Q: The target is a Pseudomonadota protein listed as polyhydroxyalkanoic acid synthase, possibly just one domain of it. Its sequence is: MSNFVIHREHGISKAQAFEITEDWIVSAEKDYKMHCDVVRSDEQIRVNFSRAGVTGTLTVDDKVFDMQAKLGFLFKSFLPLIEKTVNQNLDNALQAVKDR

The binder is an antibody Fv that starts as: VH: DVQLQESGPSLVKPSQTLSLTCSVTGDPDSGFSVSWIRKFPGNRLEYMGYVRSRIFINYNPSLKSRISITRDTSKNQYYLDLNSVTTEDTATYYCANGQKDYWGQGTLVTVSA VL: DIVLTQSPATLSVTPGNSVSLSCRASQSLAFFLHWYQQKSHESPRLLIKYADELMSGIPSRFSGSGSGTDFTLSINSVETEDFGMYFCQQSLLFLQTFGGGTKLEIK

Co-folded model of the target and the binder:
Amino acid sequence: MSNFVIHREHGISKAQAFEITEDWIVSAEKDYKMHCDVVRSDEQIRVNFSRAGVTGTLTVDDKVFDMQAKLGFLFKSFLPLIEKTVNQNLDNALQAVKDR
Amino acid sequence: DVQLQESGPSLVKPSQTLSLTCSVTGDPDSGFSVSWIRKFPGNRLEYMGYVRSRIFINYNPSLKSRISITRDTSKNQYYLDLNSVTTEDTATYYCANGQKDYWGQGTLVTVSA
Amino acid sequence: DIVLTQSPATLSVTPGNSVSLSCRASQSLAFFLHWYQQKSHESPRLLIKYADELMSGIPSRFSGSGSGTDFTLSINSVETEDFGMYFCQQSLLFLQTFGGGTKLEIK
């Protein structure tokens, strides 16, 4: 029942993708008041995240960032804006890593 | 506890770039972020944007073509550049942490010929 | 854009009386609304986060309430140090916006 999906092949190293993911977890908890349950392995990071009006999962491995979320009534009219913003932030993150 | 302090010129000419520095002391944690906010004459506040890391930077869309917010973690300094200023950019400029429970003292910047 | 409308623009009160300041959002914020105080020649000071969470060091005479579109900052028994500007601010979206402020002044 996801109404918000981001699936992005990233083209960077697994270590770089994990660095982006760890930075996102910090932002989600500190800036957006999300609760994150994180499972880390050598092959992937899986994040179950939630707050009022948002539940979802971010899965990151050596090839993709995959986010699937259910955005409740509060956020439904903002789905296009949220999608654009998340994609822009991911674009910025990928570019910052490549510019190293 | 952390302290923030703005520094930079108090007078900038139209069409120039306004450049300000936010210096952070007092041992900020690893998730520390800085927001820039300005107060216009007449007490209107405007959120300009923030930076938490090289990766997470967000700008007010009304400023997106003119604004750059960056950081130097080795110096605990955060920078605001606002290009092509006009007299309408005259304001008191504040830096604050992301949760906005710490603010700098503010610095008045006047844009005048 | 999320517009925050604060009312009244100016509120005159005799110290010792209680007041309520209103912030109305153009759309629902759930609880993503924060309150700041700014006295003359000072920086803003965060009073209340997430509608009703009183910040450490803020006197208990301050309280916040509301959710969705209607939010209230209440000050029980206003003291002389409470006069100044009060702003609400939303953080529901990445673009944060502030209300126009309420000036609390001595009657």

Where on the target does it sit?

A: On a mostly helical surface. All structures and outcomes here are computed predictions, with nothing measured in a lab. Residues are numbered sequentially along each chain, not by an antibody scheme. VH, chiefly through CDR-H2, meets a polar stretch containing target D23, S27, K30 and D31, beside the nonpolar I20 and A93. VL covers target Y32, K33, R51, A52, F75 and F78.

Q: What verdict would you give VH F56E for binding the target?

A: Unfavourable; predicted binding goes down. VH F56, in CDR-H2, rests against target D23. Glutamate keeps that contact but brings two negative charges together, and the salt bridge from VH R52 to target D23 disappears. Repulsion is the likely cost.

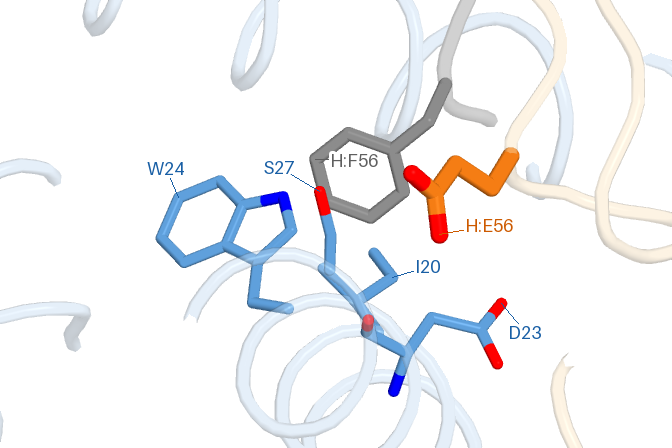
VH F56E, with the old side chain in gray, the new one in orange, and target I20, D23, W24 and S27 in blue. The close-ups each come from a single predicted structure, whose polar contacts are dashed; the text goes by what most predictions agree on, which may be fewer bonds.

Q: Does VH F56I make this a better binder?

A: Yes, it is predicted to. Isoleucine lies against target D23 with less bulk and no charge, while VH R54 gains a hydrogen bond to the target A96 backbone and contact with target V97. The smaller side chain may let the loop settle better. The VH R52 salt bridge to target D23 goes here too, so it seems dispensable. F56I is carried forward.

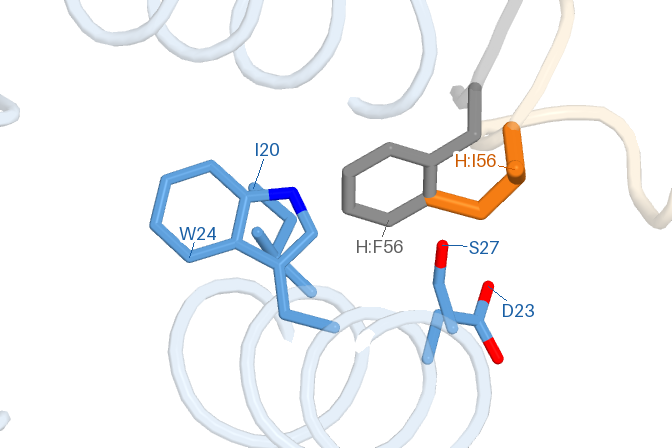
VH F56I beside target I20, D23, W24 and S27.

Q: Is the effect of VL Y50V on affinity positive, negative, or null?

A: Strongly negative, as modelled. This CDR-L2 tyrosine lies against target K33 and hydrogen-bonds to the backbone of target D31. Valine makes no lasting contact, probably because it is too short, and VH R54 also loses its hold on target A96 and V97. Tyrosine stays.

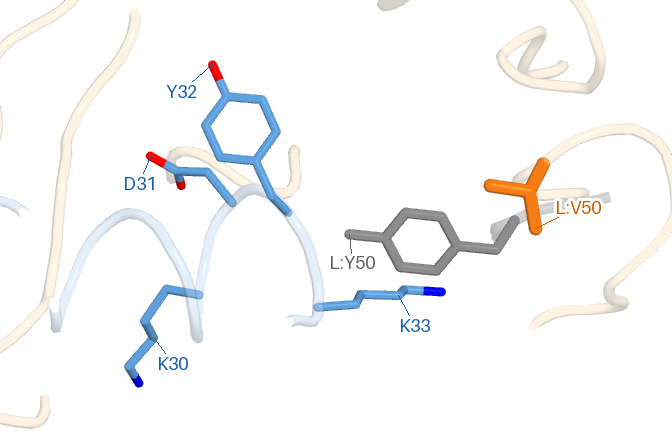
VL Y50V with target K30, D31, Y32 and K33.

Q: What is your verdict on VH R54S?

A: Unfavourable; computed binding falls. The arginine forms a salt bridge with target E19 and reaches target A96, V97 and R100. Serine only grazes E19 and R100. Removing a positive charge near target R100 apparently does not make up for the lost contacts.

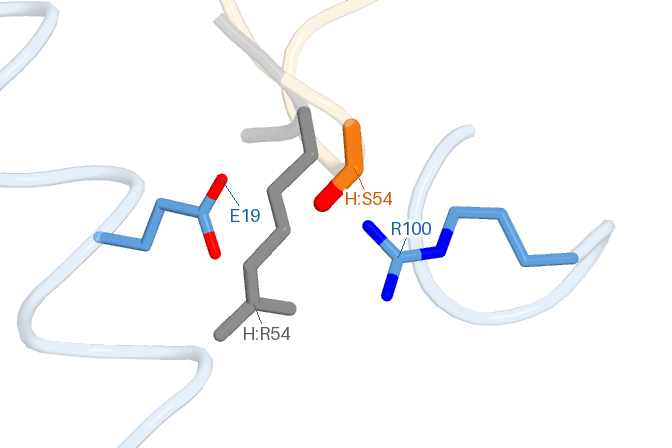
VH R54S near target E19 and R100, with the old binder laid onto the new pose.

Q: Does VH R52S improve the binder?

A: Yes, in the prediction it does. Arginine touches target V26 and K30 and pairs with target D31, whereas serine hydrogen-bonds to target D23. The binder shifts: VH S33 now bonds to target D31 and VH Y50 to target S27, while VH R54 leaves target A96 and V97. A small side chain seems to make room for its neighbours to engage the helix. The best design so far now carries VH R52S+F56I.

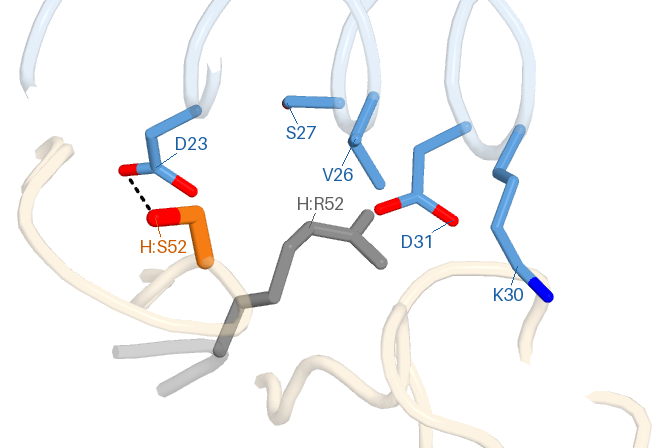
VH R52S among target D23, V26, S27, K30 and D31.

Q: Is the effect of VH S53Q positive, negative, or null?

A: Negative for predicted affinity. The serine hydrogen-bonds to target D23, while the longer glutamine finds no stable partner. The bond from the VH R54 backbone to that aspartate is also lost. A short hydroxyl side chain may fit better in this setting, and serine is kept.

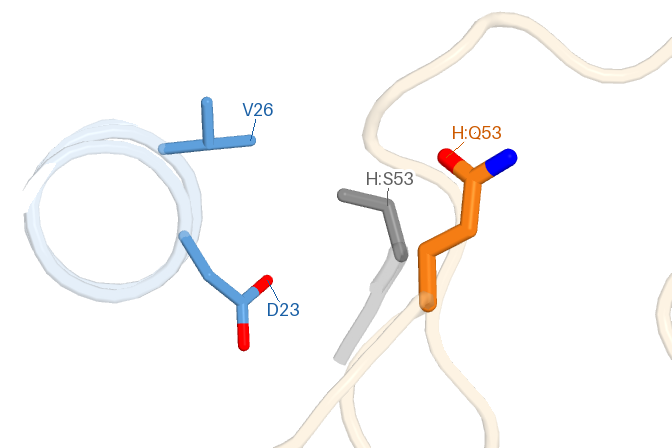
VH S53Q with target D23 and V26.

Q: How would you judge VH D101E?

A: Favourable; predicted binding goes up. Neither aspartate nor the longer glutamate makes steady contact with the target from this CDR-H3 position, so the contacts do not explain the gain. The VH R54 backbone bond to target D23 is lost, which suggests it is not essential. The best design so far becomes VH R52S+F56I+D101E.

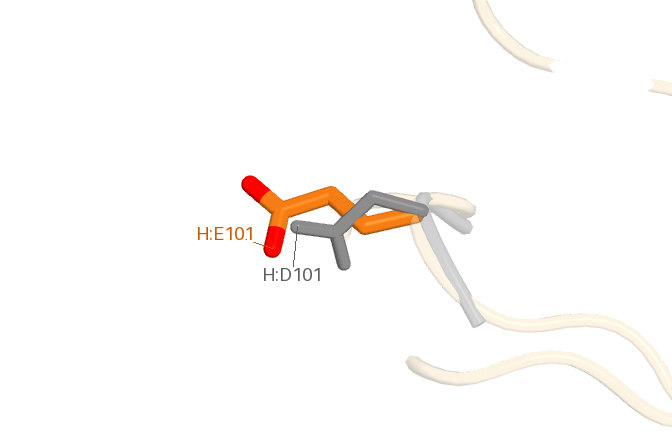
VH D101E, with no target residue close enough to be drawn.

Q: On that background, does VH S53Q make a better binder?

A: No, it is predicted to be about the same. Glutamine again gives up the hydrogen bond to target D23, but this time the VH S30 backbone bonds to target K30 and VH Y59 meets target N92. These may compensate, so the value of the serine appears to depend on its surroundings. The substitution is not kept.

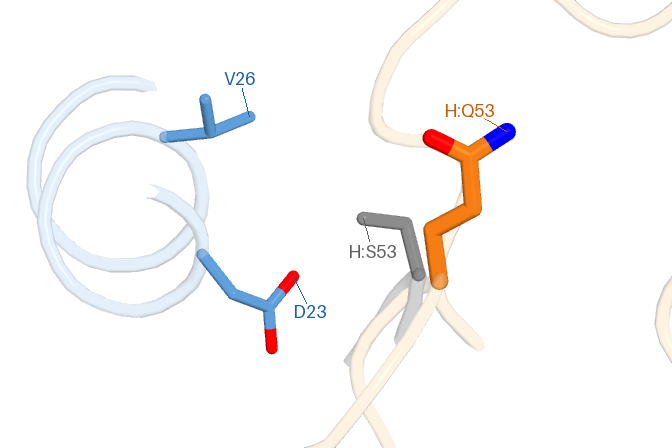
VH S53Q shown beside target D23 and V26.

Q: Which way does VH I55G move affinity?

A: Sharply down, by the prediction. Isoleucine nestles among target E19, I20, A93 and V97, and its backbone bonds to target D23. Glycine merely brushes target R100. The binder shifts, and VH S33 and Y50 lose their hydrogen bonds to the target. This suggests that the hydrophobic side chain anchors the loop, although glycine's flexibility may also contribute.

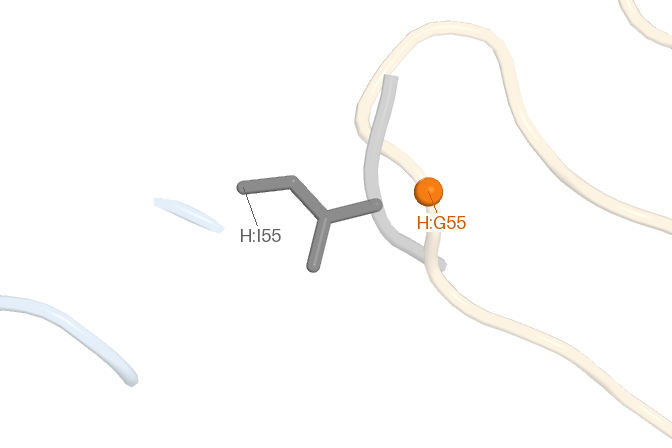
VH I55G, with the old binder laid onto the new pose and no target residue near enough to draw.

Q: What verdict does VH R54H get?

A: Unfavourable; modelled binding drops. Histidine still lies against target E19 and D23, but a hydrogen bond replaces the salt bridge to E19. Histidine is mostly uncharged at neutral pH, so this result and the serine variant both point to a preference for a long, positive side chain.

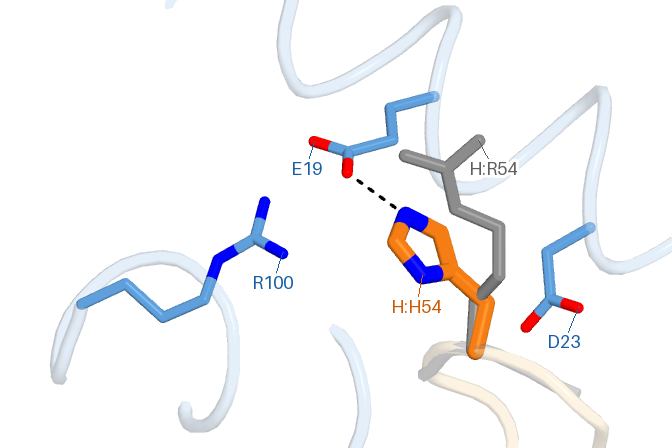
VH R54H with target E19, D23 and R100.

Q: Is the binder better with VH I55M?

A: No, it is predicted to be far worse. Methionine touches the same target residues as isoleucine and keeps the backbone bond to target D23. Nearby, VH I57 loses its backbone bond to target N92, while VH N58 gains a bond to target Y32. That exchange hardly explains so large a fall; the flexible methionine may be a poorer anchor.

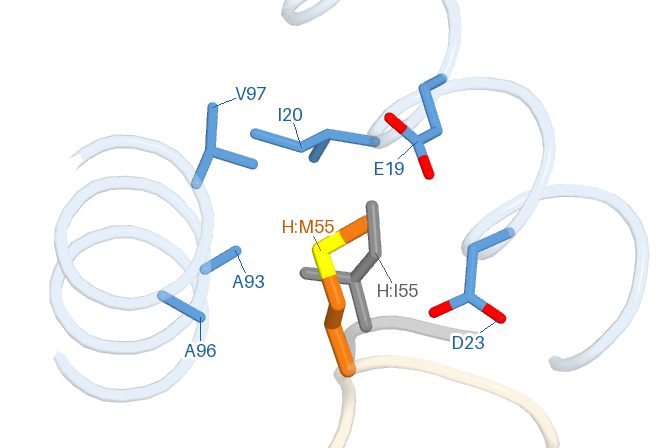
VH I55M among target E19, I20, D23, A93, A96 and V97.

Q: Is VL F32R positive, negative, or null for affinity?

A: Strongly negative in the prediction. This CDR-L1 phenylalanine rests on target K33, R51 and A52. With arginine, the binder cannot be placed reliably, so its new contacts are unknown. Trading an aromatic ring for a positive charge beside two positive residues is a plausible cause.

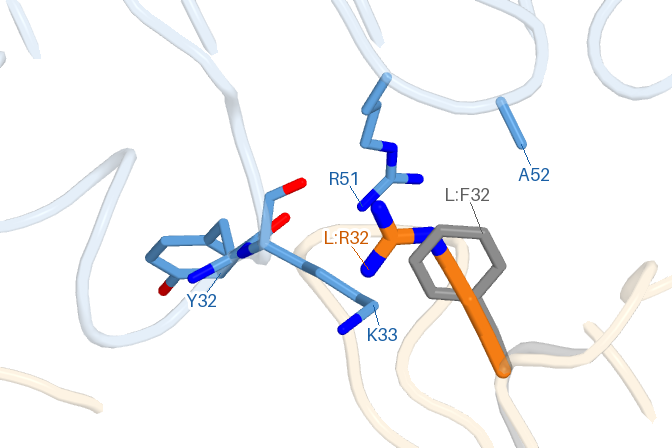
VL F32R laid onto the earlier design's pose, near target Y32, K33, R51 and A52.

Q: What is the verdict on VH I55Y?

A: Neutral; expected binding is about flat. Tyrosine covers isoleucine's patch, extends to target D23 and A96, and hydrogen-bonds to target E19 and R100. Its neighbours rearrange, with VH I56 losing its packing against target D23 and the VH I57 backbone switching from target N92 to N89. A rigid ring seems tolerated, but the extra contacts bring no net gain. Isoleucine stays.

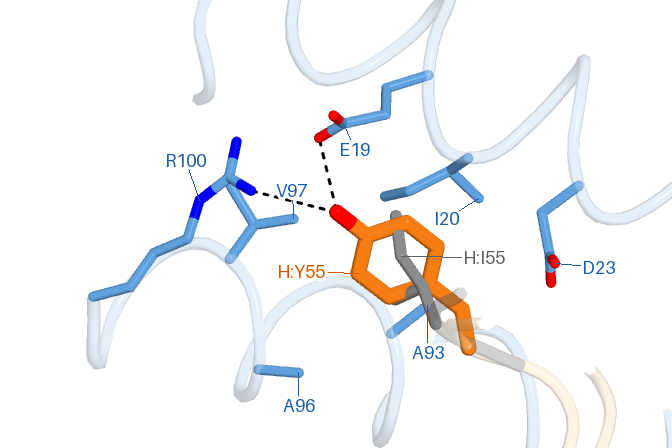
VH I55Y among target E19, I20, D23, A93, A96, V97 and R100.

Q: Does VH G31D give a better binder?

A: No, computed binding is hardly different. This CDR-H1 position keeps its backbone hydrogen bond to target K30. The new side chain adds contact with target V26 and K30, while VH S53 loses its bond to target D23. The changes may offset each other, and glycine is retained.

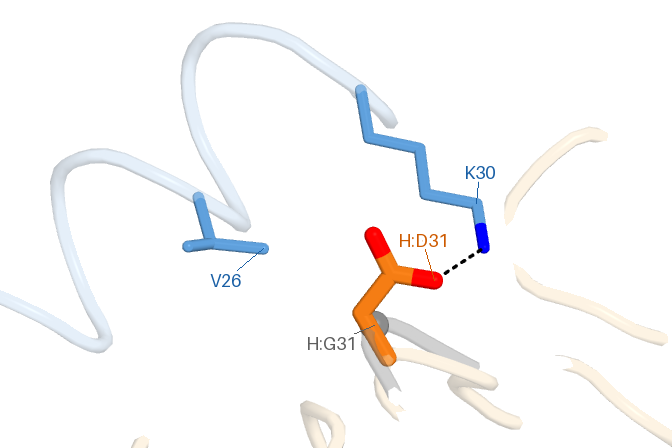
VH G31D beside target V26 and K30.

Q: What is the effect of VH I57L on affinity?

A: Negative, as predicted. With isoleucine, the backbone hydrogen-bonds to target N92; leucine only leans on that residue. VH S53 also loses its bond to target D23. Moving the side chain's branch point may alter the shape of CDR-H2 enough to disturb both.

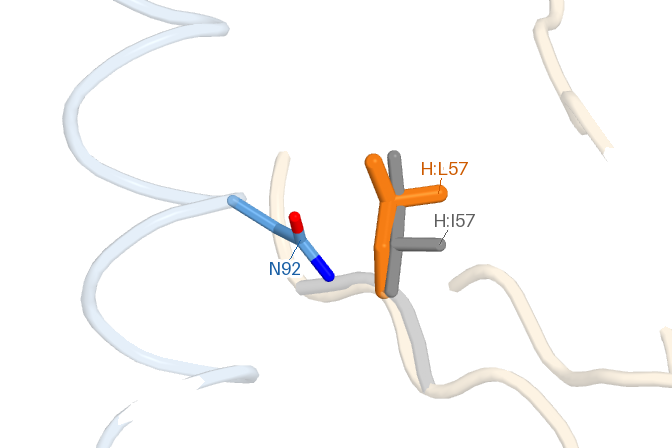
VH I57L next to target N92.

Q: How would you rate VL Y50F?

A: Unfavourable; predicted binding declines. In the best design so far, the tyrosine simply lies against target K33, and phenylalanine does likewise. The hydroxyl appears to matter, but the contacts do not show why.

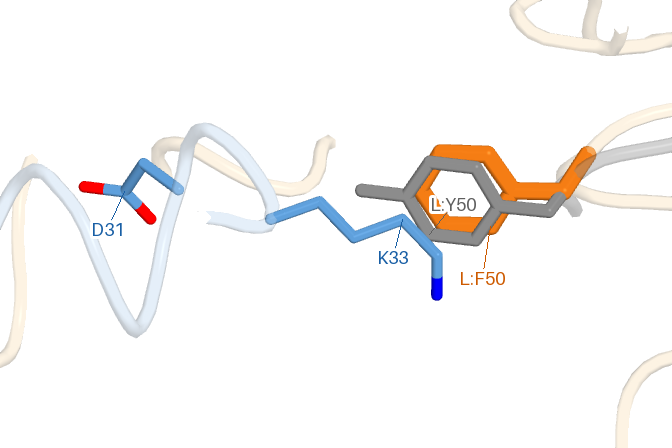
VL Y50F with target D31 and K33.

Q: Does VH Y50E make it a better binder?

A: No, a worse one by the prediction. This CDR-H2 tyrosine hydrogen-bonds to target S27 and D31 and presses against target D31 and Y32. Glutamate bonds only to Y32. Despite new polar contacts elsewhere, VH S52 and S53 both lose their bonds to target D23. Losing the ring and adding negative charge near target D31 probably both hurt.

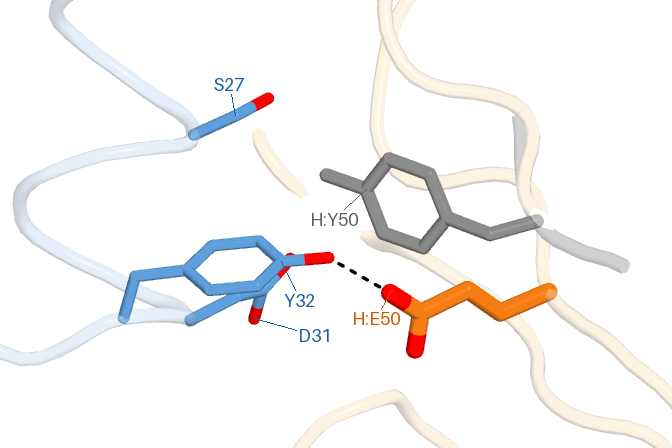
VH Y50E with target S27, D31 and Y32.

Q: Which design comes out best overall?

A: The one with VH R52S+F56I+D101E and an unchanged VL. It is predicted to bind far better than the start, and its interface is modelled with confidence. Its sequence is: VH: DVQLQESGPSLVKPSQTLSLTCSVTGDPDSGFSVSWIRKFPGNRLEYMGYVSSRIIINYNPSLKSRISITRDTSKNQYYLDLNSVTTEDTATYYCANGQKEYWGQGTLVTVSA VL: DIVLTQSPATLSVTPGNSVSLSCRASQSLAFFLHWYQQKSHESPRLLIKYADELMSGIPSRFSGSGSGTDFTLSINSVETEDFGMYFCQQSLLFLQTFGGGTKLEIK

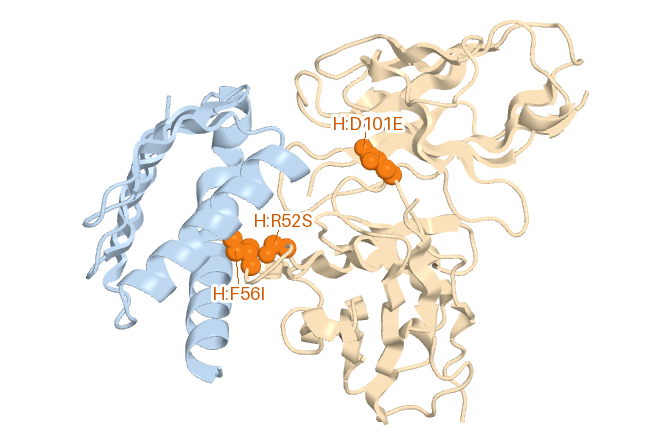
The whole final complex, with the target in pale blue, the binder in pale orange, and the side chains of VH R52S+F56I+D101E as orange spheres.

Q: So what does this target want from a binder?

A: The predictions favour a CDR-H2 fitted closely around target D23. That means a small hydrogen-bond donor at VH 52 and a compact, uncharged side chain at VH 56, with serine at VH 53 helping in some settings. They also favour arginine at VH 54 facing target E19, tyrosine at VH 50 for target S27 and D31, and isoleucine at VH 57. VH 55 appears to need a fairly rigid side chain, isoleucine or tyrosine, against target I20, A93 and V97. Glutamate is preferred at VH 101 for reasons the contacts leave open.

On VL, the predictions favour aromatic rings by the basic patch of target K33 and R51: phenylalanine at 32 and tyrosine at 50. They argue against acidic residues at VH 50 or 56, a positive charge at VL 32, and cutting back the side chains at VH 54, VH 55 or VL 50. Even conservative substitutions such as VH I55M, VH I57L and VL Y50F lower predicted binding.